The target is an ABM domain-containing protein from Mycobacteriaceae.

Target sequence: MPVVVVATFAVKPESVEAVRDICAKSAAQVHQEPGCQLYAVHETDGAFVFIEQWADADALRAHSTAPAVAELFGNLTEHLDGAPDIKMLQPLPAGDPAKGQLRAQ

Starting nanobody, numbered sequentially along the chain: EVQLVESGGGLVQPGGSLRLSCAASGFTKILYDMGWFRQAPGQEREFVALINWNYGPTDYEDSAKGRFTISRDNAKNTVYLQMNSLKPEDTGVYFCAAKVFRKRKTGLDEYWGQGTQVTVSS

In silico complex, binder last:
């Protein structure tokens, strides 16, 4: 069963440009991880929001201990304005597969 | 500096339940995982349960599976261990442990609490 993750990182105002670069490099690495079906970075009002889809719980478990996660969180530490907010979501597919889920199986 | 304070230990009869808590404070770094270890007198400290802080995957030592549940409250920086169906062999000091991401380096720093006593006997 796919797992959807929404991770929000609030950043210090002076760090926005630096964090943008950090997130872009992280995405490139994560896209190569087994089971990564979506890993998309978004920006809003001094925060960066990652919307992710993993093929199953095992893929997410592997991601949680992967080098890219360690590098991302290690590089973000000095730039964050608070603790990360990370939510694990179970997809609820409905209607048109192209519109009712992030990535079709 | 990260500090870990355990609570919830005590004396309980076999078959009883306890809920341990560990509150983490002094955060200047992002947590990687938190967990519980235990040590009986004259024994080495052994792994009990672990939860990945940011993503939630859990792991348990074999004898804890089905009896113990680790959970977290990210807003309170607190990890819990719900222990059910307790046995005399579960007796020991339960230590909270946390791993944290190192700033600007790969790798993890490790922190330990002072422990809370759990005694299971009639």
């Amino acid at each position: 069963m796919p797992v959807v993750v929404v991770a929000t990182f609030a950043v210090k105002p002076e760090s926005v440009e630096a964090v943008r670069d950090i997130c872009a490099k992280s995405a490139a690495q994560v896209h190569q991880e087994p089971g990564c079906q979506l890993y998309a970075v978004h920006e809003t009002d001094g925060a960066f929001v990652f919307i992710e889809q993993w093929a199953d719980a095992d893929a997410l478990r592997a991601h949680s201990t992967a080098p890219a996660v360690a590098e991302l969180f290690g590089n973000l530490t000095e730039h964050l304005d608070g603790a990360p907010d990370i939510k694990m979501l179970q997809p609820l597919p409905a209607g048109d597969p192209a519109k009712g889920q992030l990535r079709a199986q | 500096e990260v500090q870990l304070v355990e609570s919830g230990g005590g004396l309980v009869q076999p078959g009883g339940s306890l809920r341990l808590s560990c509150a983490a404070s002094g955060f200047t770094k992002i947590l990687y995982d938190m967990g519980w270890f235990r040590q009986a007198p004259g024994q080495e400290r052994e792994f009990v349960a672990l939860i990945n802080w940011n993503y939630g995957p859990t792991d348990y030592e074999d004898s804890a599976k089905g009896r113990f549940t680790i959970s977290r409250d990210n807003a309170k920086n607190t990890v819990y261990l719900q222990m059910n169906s307790l046995k005399p062999e579960d007796t020991g000091v339960y230590f909270c442990a946390a791993k944290v991401f190192r700033k600007r380096k790969t790798g993890l720093d490790e922190y330990w609490g002072q422990g809370t006593q759990v005694t299971v006997s009639s």

No affinity experiments stand behind what follows: the structures and outcomes are all predictions.

## Candidate 1: R102Q+R104L

R102Q+R104L replaces two arginines in the nanobody's CDR3 loop. Their contacts are unknown because the starting design, our first template, has no reliable placement on the target. Introduced into the binder, the pair gives a predicted affinity that is roughly conserved. The placement remains uncertain, and the template stays as it is.

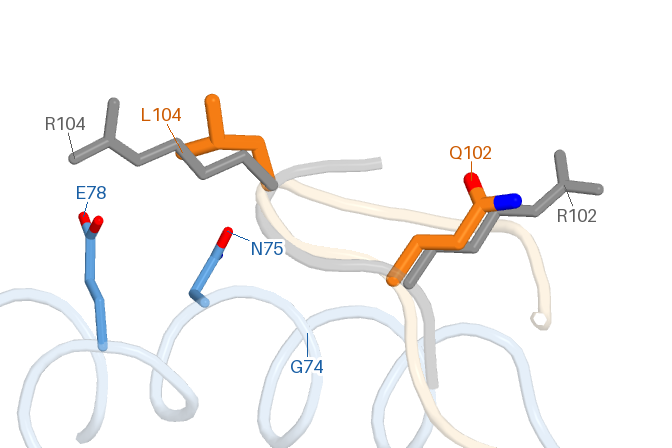
R102Q+R104L near target G74, N75 and E78, with old side chains in gray, new ones in orange and target residues in blue. Here and below, any dashes link polar atoms that lie close in one sampled model; only those that persist from model to model count as bonds in the text.

## Candidate 2: Y32K+Y55P+K103E

Y32K+Y55P+K103E removes a tyrosine each from CDR1 and CDR2 and reverses a charge in CDR3, all at positions with no known partners. Our model estimates that the combination diminishes binding. Without a dependable structure, no contact explains the loss, and the mutations are dropped.

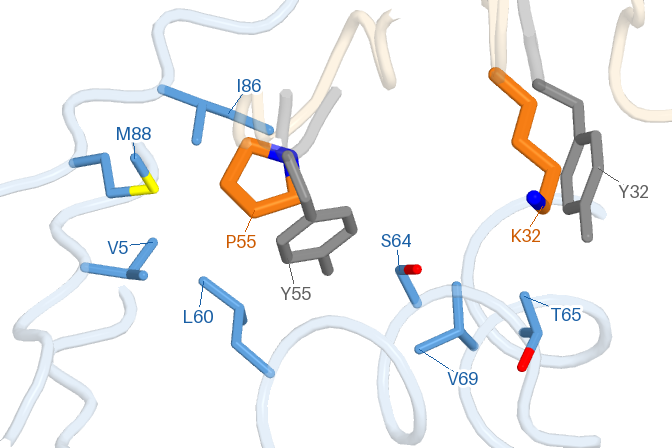
Y55P and Y32K, with target residues including L60, S64, T65 and I86.

## Candidate 3: N54M+F101K

N54M+F101K makes a polar CDR2 position greasy and an aromatic CDR3 position charged. Neither old residue has contacts we can assign. With both mutations in the sequence, affinity is expected to be lower. The binding geometry is still unresolved, so the cause stays open and the template is unchanged.

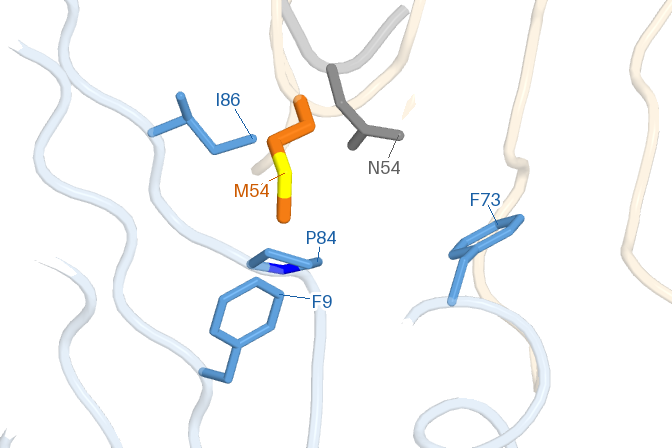
N54M with target F9, F73, P84 and I86.

## Candidate 4: I30Y

I30Y swaps a branched CDR1 side chain, its surroundings still undefined, for a larger aromatic one. The mutation gives a computed affinity that is compromised. The position may prefer a compact hydrophobic residue, though there is no trustworthy complex to check that against. I30 stays.

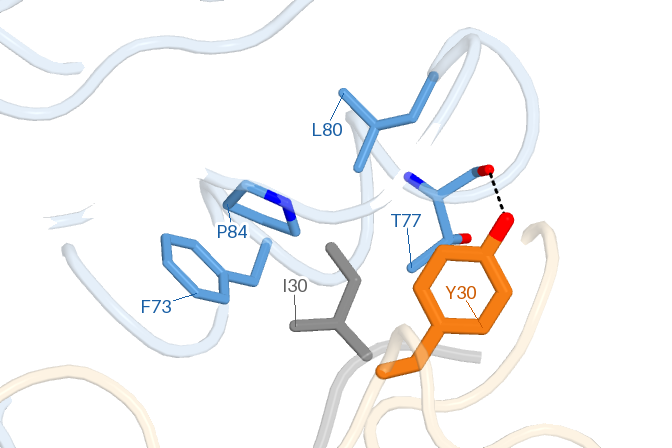
I30Y with target F73, T77, L80 and P84.

## Candidate 5: K105S

K105S shortens a CDR3 lysine with no established contacts to a small, neutral serine. Our model estimates that this boosts binding, and the candidate becomes the template.

The nanobody now has a well-defined placement, in which S105 just grazes target A70 and G74. Since serine contributes so little contact, the gain probably comes from removing lysine's bulk or charge beside this target helix.

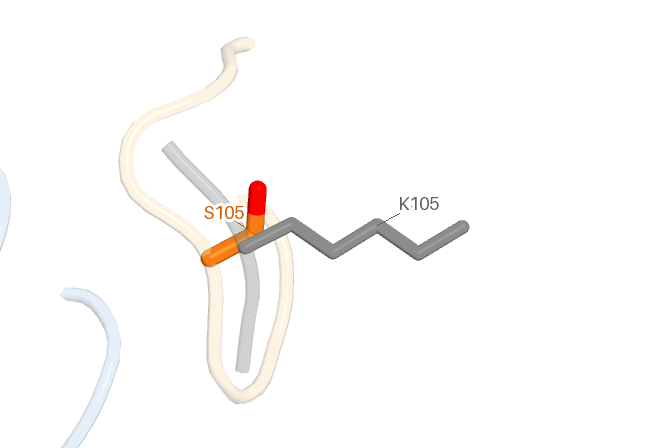
K105S, with no target residue close enough to be drawn.

## Candidate 6: F101I+T106F

F101I+T106F removes one aromatic ring from CDR3 and adds another. In the template, F101 rests against target V69, A70 and F73, and T106 against target E71. Once the pair is in place, predicted affinity is lower, so neither mutation is kept.

I101 retains only F73, while F106 meets E71 as threonine did. Reduced packing at 101 could matter, as could a large hydrophobic ring beside a charged glutamate, but this candidate cannot separate them.

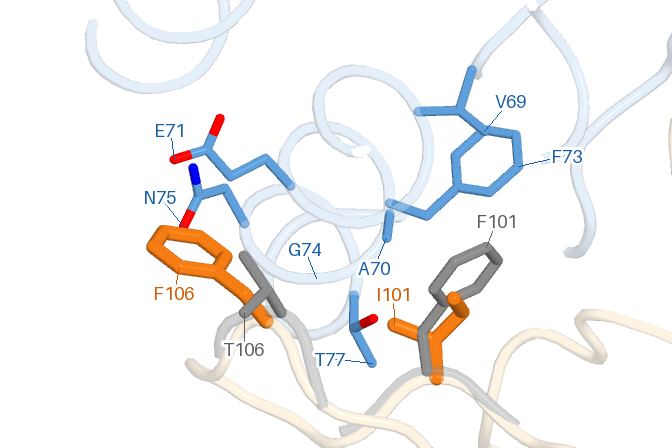
F101I+T106F, with target residues including V69, A70, E71 and F73.

## Candidate 7: F101V

F101V puts a small branched residue in place of the ring that lies against target V69, A70 and F73. Introduced alone, it gives a modelled affinity that is improved, and it joins the template.

V101 sits against target F73 and T77, and the gain comes even though binder K103 loses its salt bridge to target E78. Valine may let the loop settle more comfortably on the helix. The ring is apparently dispensable, which casts some suspicion on T106F in the previous candidate, although isoleucine could also fit less well than valine.

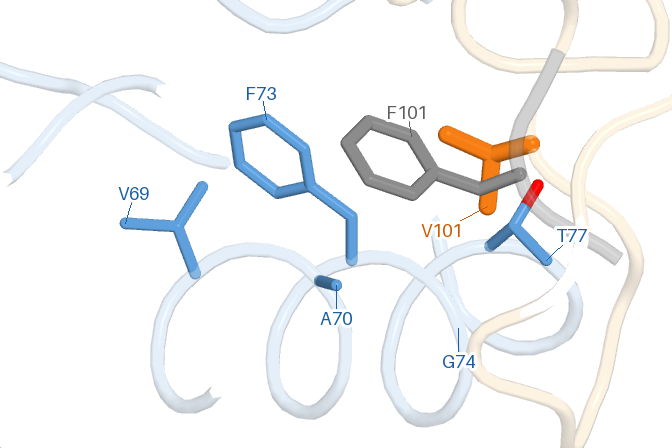
F101V with target V69, A70, F73, G74 and T77.

## Candidate 8: I30L+N54H+Y55L

I30L+N54H+Y55L alters residues that share a largely hydrophobic target patch. I30 contacts target F73, T77, L80 and P84; N54 meets F73 and I86; and Y55 spans L60, H63, S64, F73 and I86. Our model estimates that the set sharply diminishes binding, and it is discarded.

The nanobody can no longer be placed reliably. Leucine is hydrophobic too, so shape probably matters here as well as greasiness, but no single mutation can take the blame.

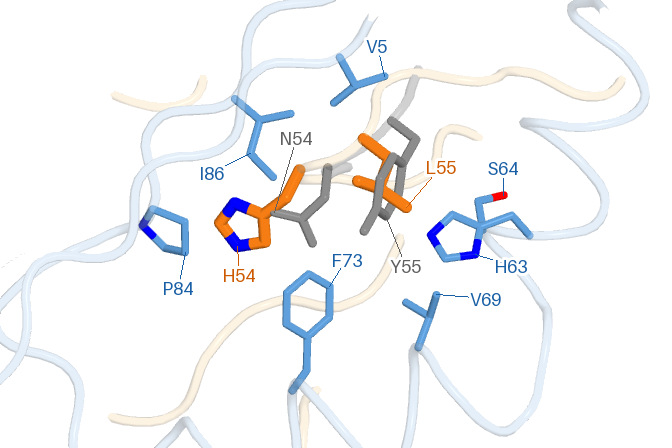
Y55L and N54H, with target residues including H63, S64, F73 and I86.

## Candidate 9: K29N+Y32M+P57S

K29N+Y32M+P57S spans CDR1 and CDR2. K29 only brushes target T77, Y32 skims target S64, T65 and F73, and P57 leans on target R61 and S64. With these mutations in the sequence, affinity is predicted to be higher, making this the new template.

N29 fits against T77 and M32 against A70 and F73, while S57 has only a light hold on R61 and S64. Elsewhere in the binder, the I30 backbone gains a hydrogen bond to target T77, V101 picks up G74, and T106 loses A70. Closer CDR1 contact plausibly explains the gain, though the three mutations share the result.

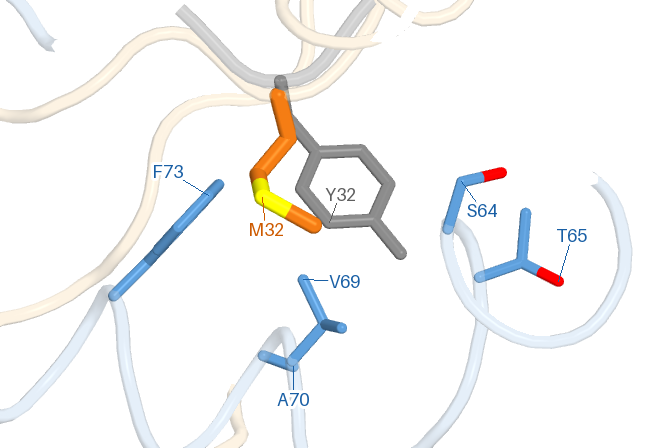
Y32M with target S64, T65, V69, A70 and F73.

## Candidate 10: N52D+R104M+S105T

N52D+R104M+S105T changes several polar residues. N52 hydrogen-bonds to the backbone of target S64, R104 forms a salt bridge with target E78 and a backbone-to-backbone hydrogen bond with G74, and S105 lightly touches target A70, E71, G74 and N75. Together, the mutations give a predicted affinity that is compromised, so the template stands.

D52 loses the hydrogen bond, M104 keeps the backbone bond but not the salt bridge, and T105 remains peripheral. Binder Y55 also comes off target F73. The lost polar interactions are likely contributors: aspartate lacks asparagine's side-chain hydrogen-bond donor, and methionine has no charge to pair with glutamate.

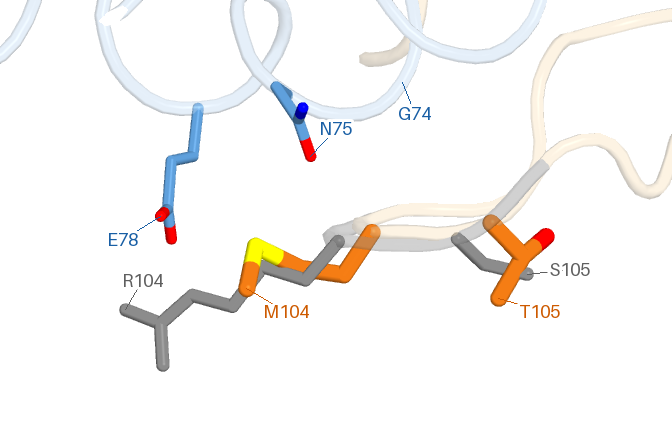
R104M and S105T with target G74, N75 and E78.

## Candidate 11: N29R

N29R puts a long, charged side chain where asparagine rests on target T77. Our model estimates that binding is essentially unchanged. R29 makes the same contact, suggesting that this position accepts quite different polar residues. The template keeps N29.

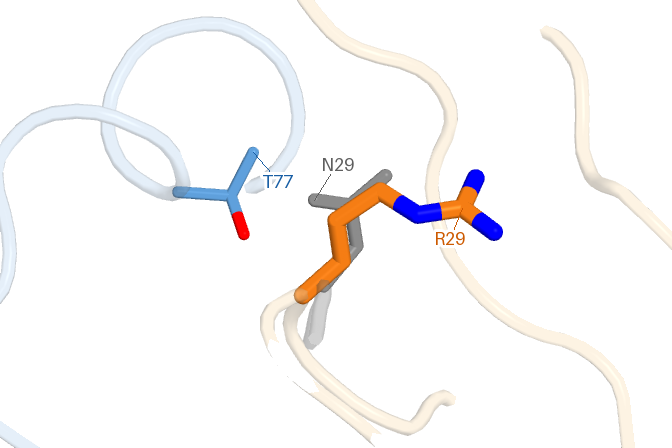
N29R beside target T77.

## Candidate 12: M32Y+S57P

M32Y+S57P restores two starting residues. M32 currently lies against target A70 and F73, while S57 hardly reaches target R61 and S64. Once both are reverted, computed affinity is higher, and this becomes the template.

P57 sits snugly on R61 and S64 again, whereas Y32 makes only glancing contact with S64, T65 and F73. Binder T106 regains target A70, and V101 gives up G74. Proline's packing and rigidity may help, but its effect is not separated from tyrosine's. This design differs from candidate 7 only by K29N and ranks above it, so that mutation appears useful by itself.

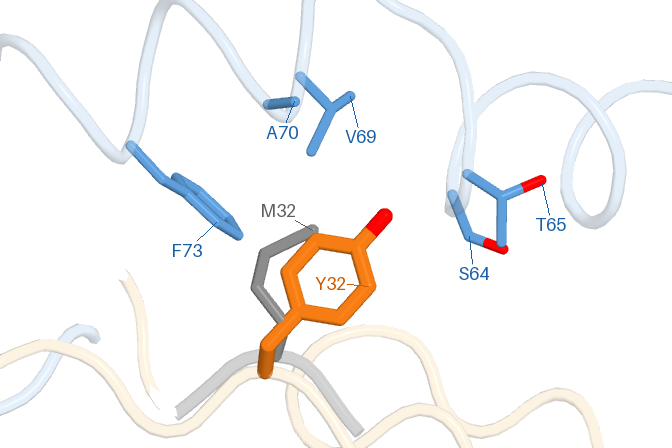
M32Y with target S64, T65, V69, A70 and F73.

## Candidate 13: K103R

K103R preserves the positive charge of a CDR3 residue lying against target E78. Introduced into the binder, it gives an expected affinity that is about the same. R103 reaches target T77 as well as E78, but the added contact brings no evident benefit, and K103 stays.

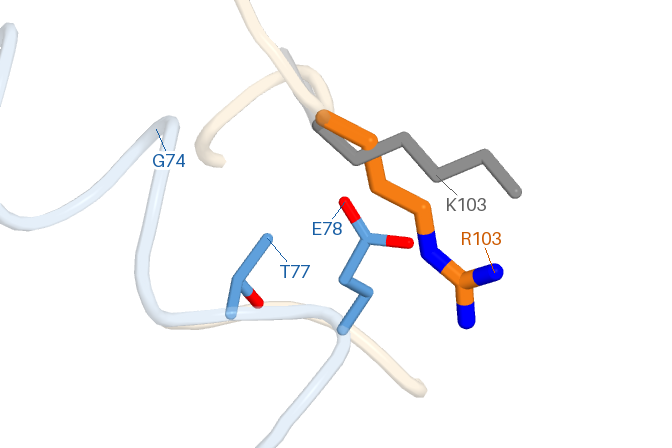
K103R with target G74, T77 and E78.

## Candidate 14: N52P+T106P

N52P+T106P places prolines in CDR2 and CDR3. N52 supplies the hydrogen bond to the target S64 backbone, and T106 nestles against target A70 and E71. Our model estimates that the pair greatly diminishes binding, and it is set aside.

No convincing complex emerges. Proline restricts the backbone and cannot donate a hydrogen bond, so either loop could be disrupted.

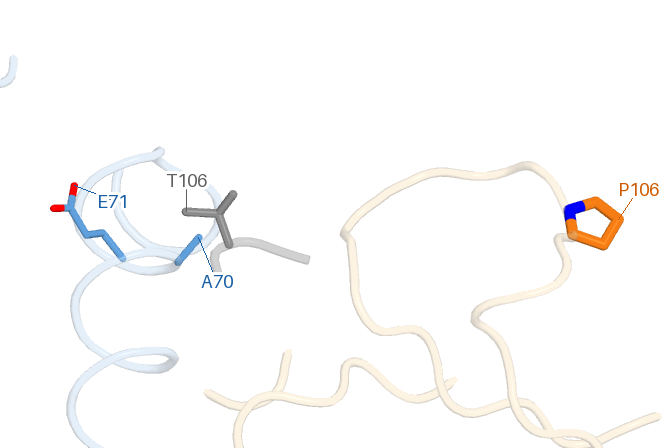
T106P, overlaid on the template's pose, with target A70 and E71.

## Candidate 15: N52P

N52P alone replaces the asparagine bonded to the backbone of target S64. Once it is in the sequence, predicted affinity is far lower, so N52 is retained.

The placement is again uncertain, showing that N52P suffices for a large loss and leaving the effect of T106P unknown. Aspartate here was also part of a poorer candidate. Both results fit a need for asparagine's donor group, though proline may distort the loop as well.

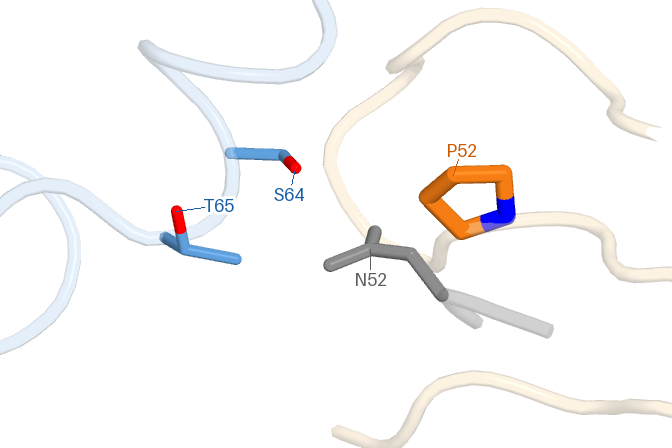
N52P with target S64 and T65.

## Candidate 16: Y55W+R102S

Y55W+R102S enlarges a CDR2 aromatic and trims a CDR3 arginine. Y55 covers target H63, S64, V69, F73 and I86, while R102 scarcely meets target G74. The pair gives a modelled affinity that is severely compromised, and it is not carried forward.

There is no reliable structure to inspect. Y55W is the likelier cause, since tryptophan may not fit tyrosine's space and R102 was replaced without evident cost in candidate 1. That comparison comes from a poorly placed design, however, and neither mutation is tested alone.

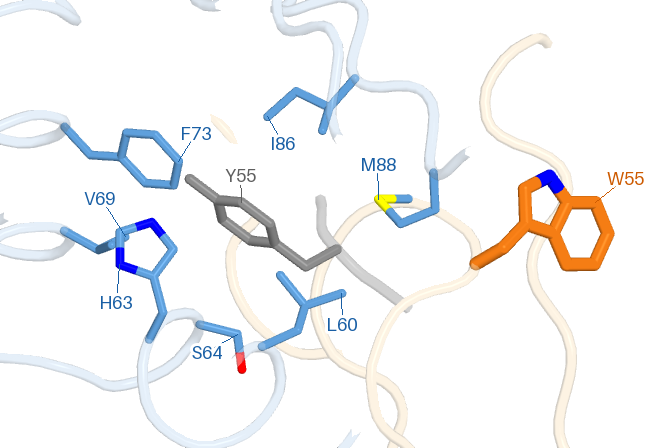
Y55W, overlaid on the template's pose, with target residues including H63, S64, V69, F73 and I86.

## What the target wants

The best design is candidate 12, which carries K29N+F101V+K105S. It has a well-defined modelled interface and is predicted to bind far better than the start.

Final sequence: EVQLVESGGGLVQPGGSLRLSCAASGFTNILYDMGWFRQAPGQEREFVALINWNYGPTDYEDSAKGRFTISRDNAKNTVYLQMNSLKPEDTGVYFCAAKVVRKRSTGLDEYWGQGTQVTVSS

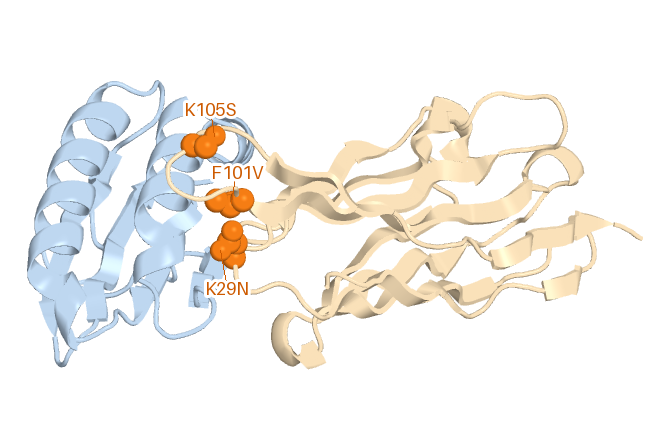
The final complex, with the target in pale blue, the binder in pale orange and the side chains changed by K29N+F101V+K105S as orange spheres.

The predictions favor a binder that fits closely around target F73 on a mostly helical surface. Binder I30 and V101 supply compact, branched hydrophobic side chains against F73 and T77, while N54 and the Y55 ring cover F73 and the target strand residue I86.

Around that core, the favored polar residues are asparagine at binder position 52, bonding to the target S64 backbone, and arginine at 104, pairing with target E78. Backbone hydrogen bonds from binder I30, T58 and R104 reach target T77, R61 and G74, respectively. Binder P57 adds packing on R61 and S64, and T106 on A70 and E71. Position 105 does better with a small, neutral serine than with lysine, while 29 accepts asparagine or arginine and 103 accepts lysine or arginine.

The predictions argue against bulky aromatics at binder positions 30 and 101 and against proline at 52. Replacing N54, Y55 or T106 also looks risky, although that evidence comes only from combined mutations.